# Side-chain substitutions in a minibinder for a bacterial HMA domain

The target was the HMA domain of the manganese-exporting P-type ATPase from Mycobacterium leprae, and the starting design was an 82-residue minibinder. All structures and binding effects described here were computed, and none was measured experimentally.

Target sequence: GRMRIQIEWVRSNPRRAVTVEEAIAKCNGVRVVHAYPRTGSVVVWYSPRCCDRQSILAAISGAAHVAA

Starting binder sequence: SIKVDEGPTMSAKEAMKLLEKRIAEVEAKKKSAKLKSAIEKLNDAIEYLESLESLMIKQGETEGVGEVKDILKKAKKVLDSV

Co-folded model of the target and the binder:
């Protein structure tokens, strides 16, 4: 599976991009994650059997809390 | 704010073909007011293929990776030229 997530607080912020990448990479079933500060996009390739939308969104929420 | 897009996936060959199309759109629109929209589409296609390349490498799929690297390099040069 593939998911593209637009996260405006990542835009133009490489430090926040790395934080989001690291948080999502810890999720079970995530195969690849790239966060792009140039666009504010986060791209995730994942195994739908092991990982769902809520798990990834929870990781993003955690990353937003740490970055704040 | 967070916006999530999910959907069906495409092969590396399909993604390369889309990226070529987006490159051509940017090159053609360099002198027009529609350049911003073309750049956004080009960025999206680059992100798609670059992350797919990472997955291919992680899974040990090496066929076509050189071709993927070449078109990504070309796309990034076009992006840098605007």
């Amino acid at each position: 599976g593939r998911m593209r997530i637009q996260i405006e607080w990542v835009r133009s912020n490489p430090r926040r991009a790395v934080t989001v990448e690291e948080a999502i990479a810890k999720c079970n079933g995530v195969r690849v994650v790239h966060a792009y500060p140039r666009t504010g996009s986060v791209v995730v390739w994942y195994s739908p059997r092991c990982c769902d939308r809520q798990s990834i969104l929870a990781a993003i929420s955690g990353a937003a809390h740490v970055a704040a | 704010s967070i916006k999530v897009d999910e959907g069906p996936t495409m092969s590396a060959k399909e993604a390369m073909k889309l990226l070529e199309k987006r490159i051509a759109e940017v090159e053609a629109k360099k002198k027009s007011a529609k350049l911003k929209s073309a750049i956004e589409k080009l960025n999206d296609a680059i992100e798609y293929l670059e992350s797919l390349e990472s997955l291919m490498i992680k899974q040990g799929e090496t066929e076509g990776v050189g071709e993927v690297k070449d078109i990504l390099k070309k796309a990034k040069k076009v992006l840098d030229s605007v």

The binder's first strand paired with a target strand, with binder K3 and D5 making backbone hydrogen bonds to target Q6 and R4. Its second helix lay across the target's sheet, meeting H34, Y36, V43 and W45 there, while its third helix reached target R38.

Each trial was built on, and compared with, the best design so far, called the template. Substitutions always refer to binder positions.

## Trial 1: D5Y+K31H+L79Q

Besides its backbone pairing, binder D5 formed a salt bridge with target R4. Binder K31 sat in a loop without lasting target contact, and L79 rested against target R38. The predicted affinity with D5Y+K31H+L79Q was an improvement over the start, and the variant became the template.

Y5 kept the pairing and lay against target R4, Q79 still touched target R38, and H31 remained uninvolved. An aromatic ring can stack against arginine, which may have helped, but this trial could not apportion the credit.

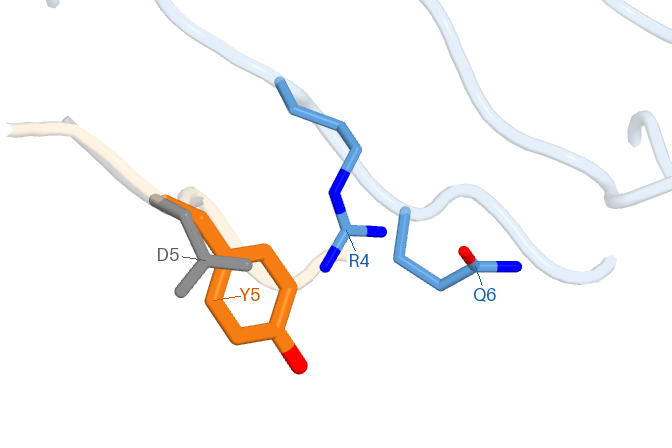
D5Y beside target R4 and Q6, with the old side chain gray, the new one orange and target residues blue. These views use one predicted model apiece and draw its polar contacts as dashes; the description keeps to bonds found in a majority of the models.

## Trial 2: V4R+Y5F+L52V

On the binder's strand, V4 touched target M3, I5 and R53, and Y5 lay against target R4. On its second helix, L52 met target W45. After V4R+Y5F+L52V, predicted affinity was far lower, and the template was kept.

No reliable binding arrangement emerged. Arginine at position 4 may have been too large and too positive beside target R53, although either of the other substitutions could have contributed.

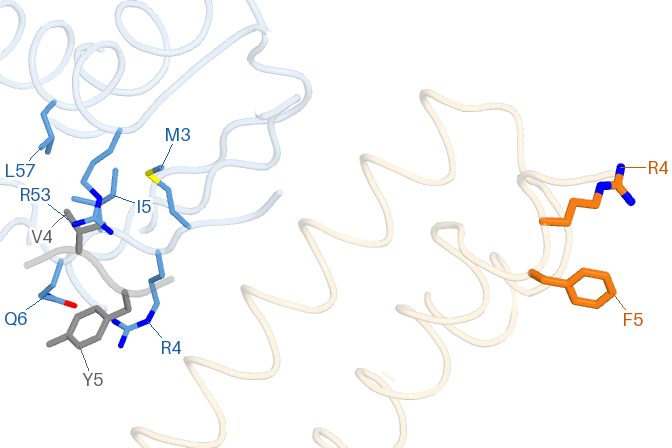
V4R and Y5F overlaid on the template's pose, with target M3, R4, I5, Q6, R53 and L57.

## Trial 3: S51D

Binder S51, on the second helix, nestled against target H34 and V43 and hydrogen-bonded to target W45. S51D left the design a much weaker binder in the prediction and was dropped.

The variant could not be placed on the target with confidence. This snug site probably accommodated a small hydroxyl more readily than a charged group, which is costly to strip of water.

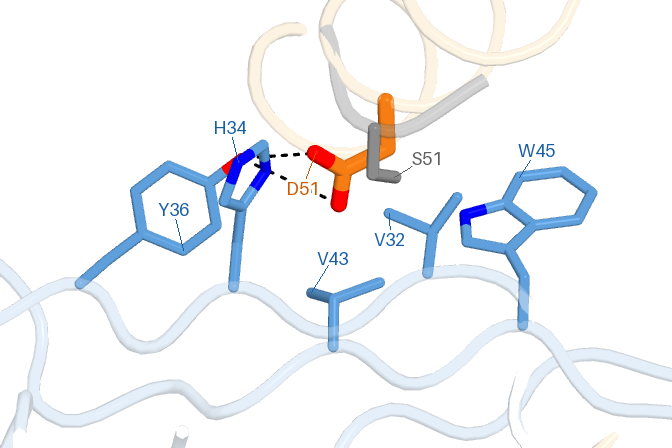
S51D among target V32, H34, Y36, V43 and W45.

## Trial 4: N43D

Earlier in the same helix, binder N43 touched T39 in a target loop. Introducing N43D gave tighter predicted binding, and it was carried forward.

D43 retained that contact and also reached target R38, forming a salt bridge. Meanwhile, binder D80 lost its own bridge to that arginine, and binder E47 lost a hydrogen bond to target S41. The new charge pairing may have suited this template, but it was an exchange of partners rather than a simple addition.

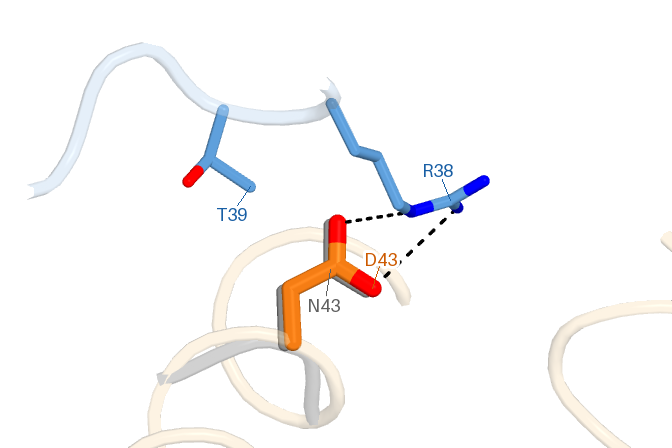
N43D beside target R38 and T39.

## Trial 5: E50D

Binder E50, also on the second helix, hydrogen-bonded to target Y36. For E50D, the computed affinity marked an improvement over the template, and the substitution was retained.

D50 kept the hydrogen bond and now also lay against the tyrosine, while binder S51 lost contact with target H34. The shorter side chain plausibly held the same acidic group in place with less flexibility to give up.

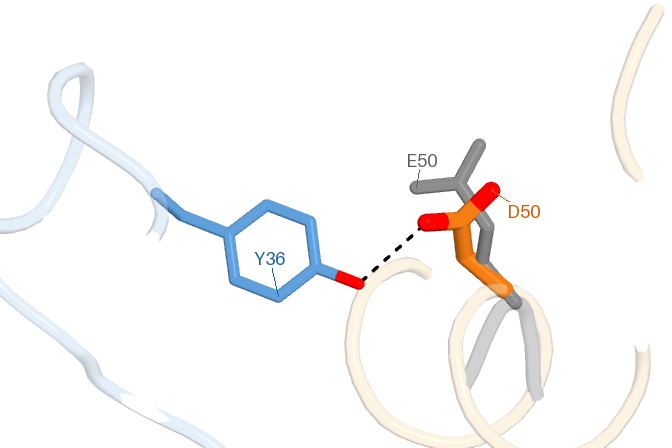
E50D beside target Y36.

## Trial 6: Q79L

Binder Q79 touched target R38 from the third helix, and Q79L restored the original leucine. After this reversal, modelled affinity was far lower, so Q79 stayed.

No dependable pose was found. A polar amide may suit the charged surroundings of target R38 better than leucine does. However, the starting design had docked with leucine here, so the penalty probably depended on the intervening substitutions.

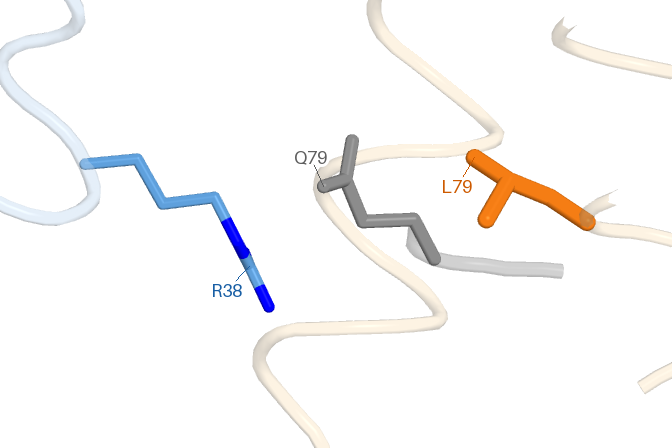
Q79L overlaid on the template's pose, beside target R38.

## Trial 7: T9I

Binder T9, in the loop after the strand, leaned on target W45. T9I left the design a weaker predicted binder and was not kept.

I9 touched target G1 and R2 as well as W45, and binder E47 regained its hydrogen bond to target S41. These added contacts did not explain the decline.

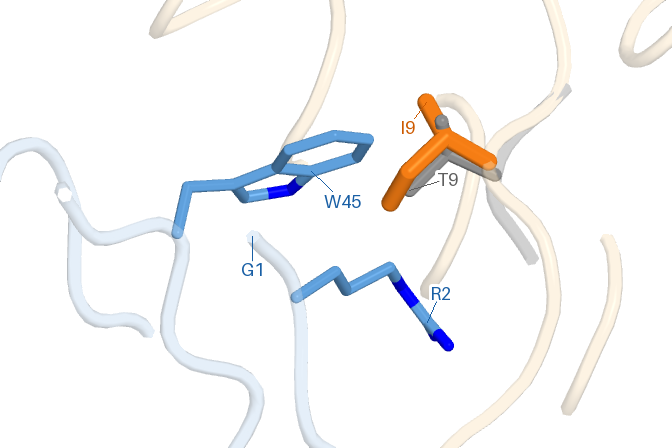
T9I beside target G1, R2 and W45.

## Trial 8: Y5Q

Binder Y5 held target R4 through both backbone pairing and side-chain packing. When Y5Q was introduced, predicted binding was much looser, and the template kept its tyrosine.

Q5 preserved the pairing but replaced the packing with a hydrogen bond. Binder E47 gained a salt bridge to target R4 and a hydrogen bond to target S41. These polar links apparently could not replace a broad ring lying against the arginine.

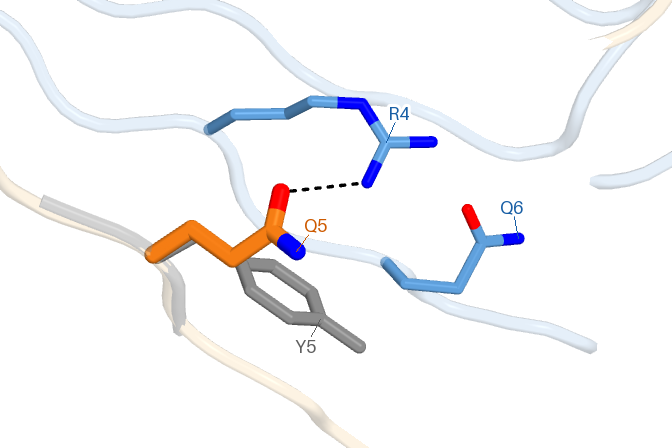
Y5Q beside target R4 and Q6.

## Trial 9: Y5T

Y5T replaced the same ring against target R4 with threonine, a residue common in strands. The predicted affinity showed a steep decline from the template, which stood unchanged.

T5 made only the backbone hydrogen bond. Together with Y5Q, this suggested that strand pairing alone was insufficient and that the tyrosine's packing mattered.

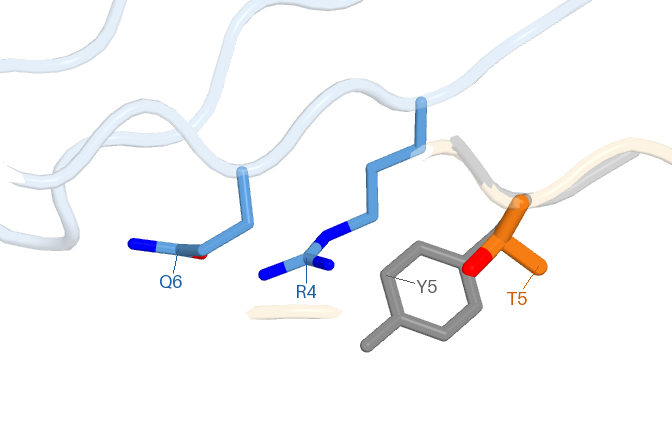
Y5T beside target R4 and Q6.

## Trial 10: S37P

Binder S37 lay near the beginning of the second helix and had no persistent contact with the target. After S37P, computed affinity was higher, and proline joined the template.

P37 made no lasting contact either, so the interface offered no explanation. Proline can be accommodated in a helix's first turn and may have steadied the local backbone.

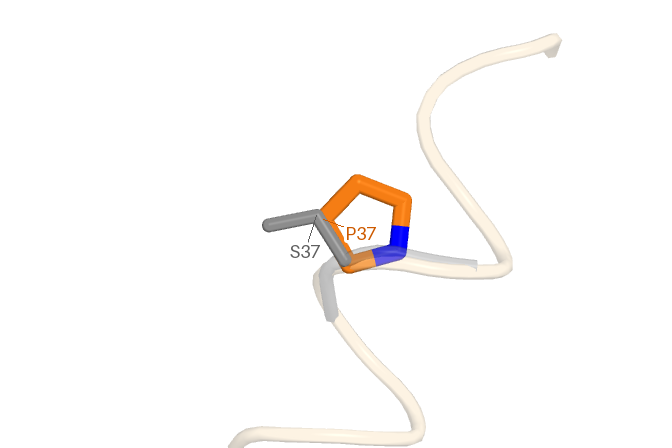
S37P, with no target residue near enough to be drawn.

## Trial 11: S51F

Binder S51 now touched target V43 and hydrogen-bonded to target W45. S51F made the design a far weaker binder in the model, so serine remained.

F51 spread across target V32, H34, V43, V44 and W45, with a backbone hydrogen bond to target Y36, and binder K58 gained contact with target V32. However, the serine's hydrogen bond vanished, binder E6 lost target M3 and Y46, and binder T9 lost target W45. The bulky ring probably shifted the binder and lifted its loop away. As with S51D, the site appeared to need something small and neutral.

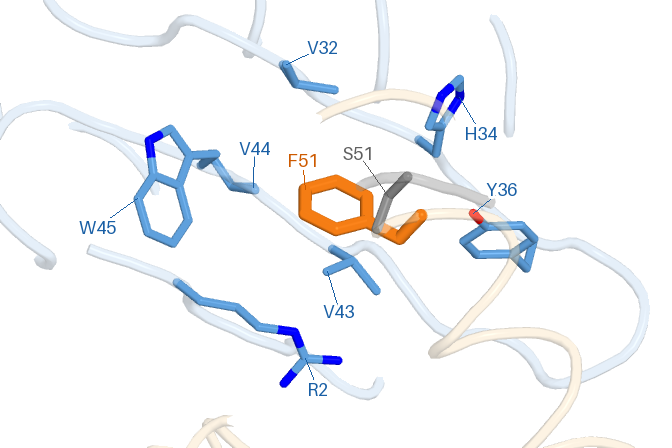
S51F among target R2, V32, H34, Y36, V43, V44 and W45.

## Trial 12: D43N

Binder D43 touched target R38 and T39 and formed a salt bridge with the arginine. Restoring asparagine through D43N left predicted binding about steady, and the template retained D43.

N43 touched only target T39, but binder D80 recovered its bridge to target R38, which may have compensated. The contacts did not explain why aspartate had helped earlier yet was dispensable here.

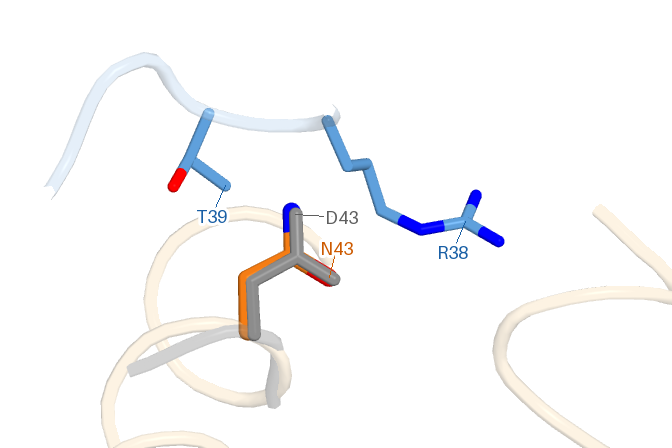
D43N beside target R38 and T39.

## Trial 13: V4D

Binder V4 projected from the strand toward target M3, I5 and R53. With V4D, modelled affinity declined from the template, so valine stayed.

D4 kept all these neighbours and added a salt bridge to target R53. The bridge probably failed to repay the cost of placing a charge against the target's nonpolar methionine and isoleucine.

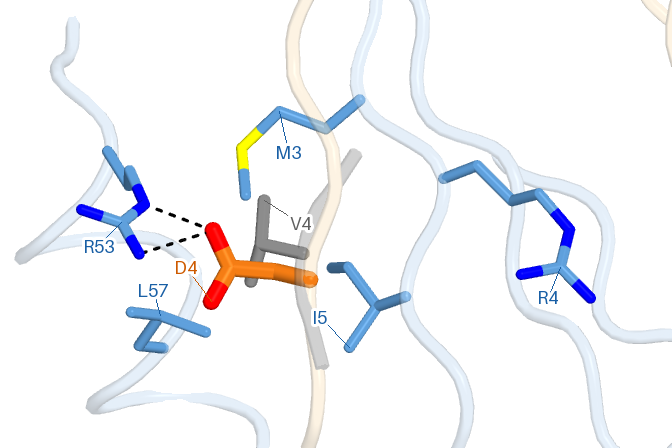
V4D among target M3, R4, I5, R53 and L57.

## Trial 14: E47R

Binder E47, midway along the second helix, lay against target Y36 and T39 and hydrogen-bonded to the threonine. After E47R, expected affinity was far lower, and the substitution was discarded.

R47 made the same contacts, and binder S1 gained a backbone hydrogen bond with target E8. Binder D43, however, lost target R38 and T39, salt bridge included. A positive charge near target R4 and R38 likely unsettled this patch.

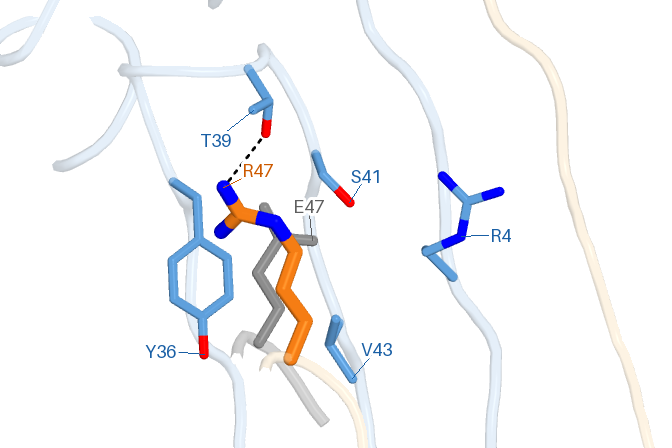
E47R among target R4, Y36, T39, S41 and V43.

## Trial 15: K3R+Y5G+D43E

Binder K3 paired with the backbone of target Q6, binder Y5 held target R4, and binder D43 engaged target R38 and T39. K3R+Y5G+D43E left a weaker predicted binder, and none of the three was kept.

R3 added packing against target Q6, G5 retained only backbone pairing, and E43 touched only target T39. Binder E47 and D80 gained salt bridges to target R4 and R38 respectively, and binder S1 paired with target E8, while binder E6 lost its hydrogen bond to target Y46. Losing the tyrosine ring was a plausible cause, given the earlier trials, but was not isolated here.

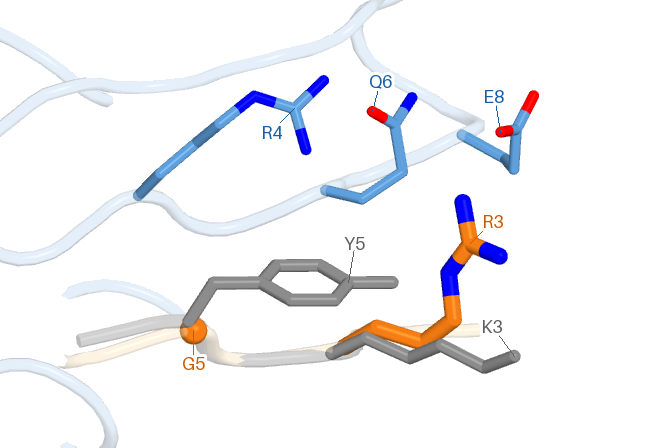
Y5G and K3R beside target R4, Q6 and E8.

## Trial 16: K58F

Near the end of the second helix, binder K58 hydrogen-bonded to the backbone of target R31. With K58F introduced, predicted binding held roughly steady, and the template kept lysine.

F58 rested against target R31 instead. At this edge of the interface, packing and a hydrogen bond seemed about equally useful.

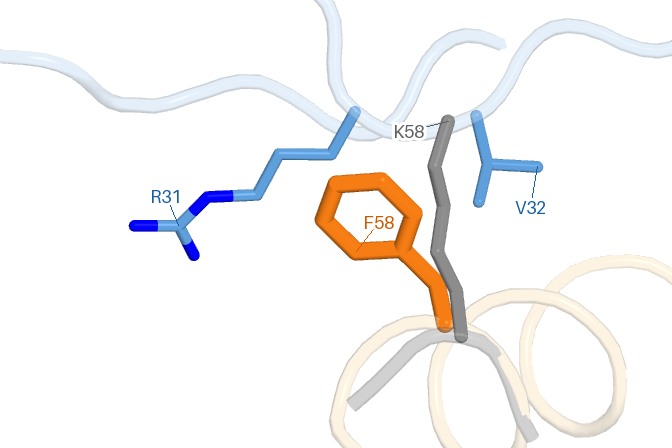
K58F beside target R31 and V32.

## The final design and what the target favored

The best design was the template reached in trial 10, carrying D5Y+K31H+S37P+N43D+E50D+L79Q. It was predicted to bind far better than the start, with a confidently modelled interface.

Final binder sequence: SIKVYEGPTMSAKEAMKLLEKRIAEVEAKKHSAKLKPAIEKLDDAIEYLDSLESLMIKQGETEGVGEVKDILKKAKKVQDSV

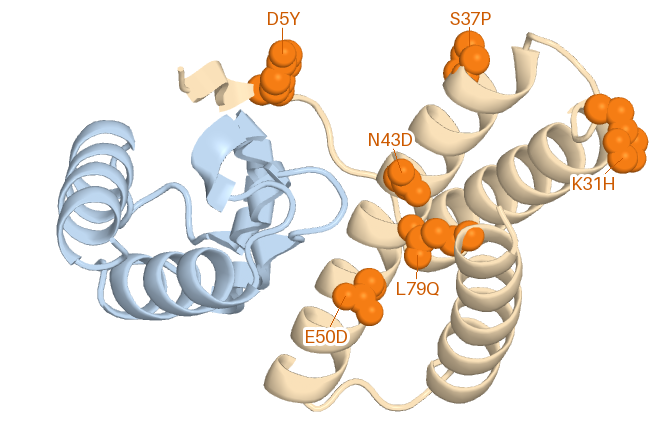
The final complex, with the target pale blue, the binder pale orange and side chains that differ from the start as orange spheres.

The predictions favored a paired binder strand with a compact nonpolar residue at position 4, facing target M3 and I5, and tyrosine at position 5 against target R4. On the second helix, they favored acidic E47, the shorter acid D50 beside target Y36, and small, neutral S51 bonded to target W45. Binder T9, Y48, L52 and L55 also surrounded that tryptophan, although the last three were never varied alone. Glutamine was preferred to leucine at binder position 79, and proline to serine at position 37, away from the interface. Position 43 ultimately accepted aspartate or asparagine, and position 58 lysine or phenylalanine.

The predictions argued against charge at binder positions 4 and 51, bulk at 51, a positive residue at 47, isoleucine at 9 and loss of the ring at 5. Several of those variants gained contacts while predicted binding weakened, so a side chain's fit to its surroundings appeared to matter more than how many neighbours it touched.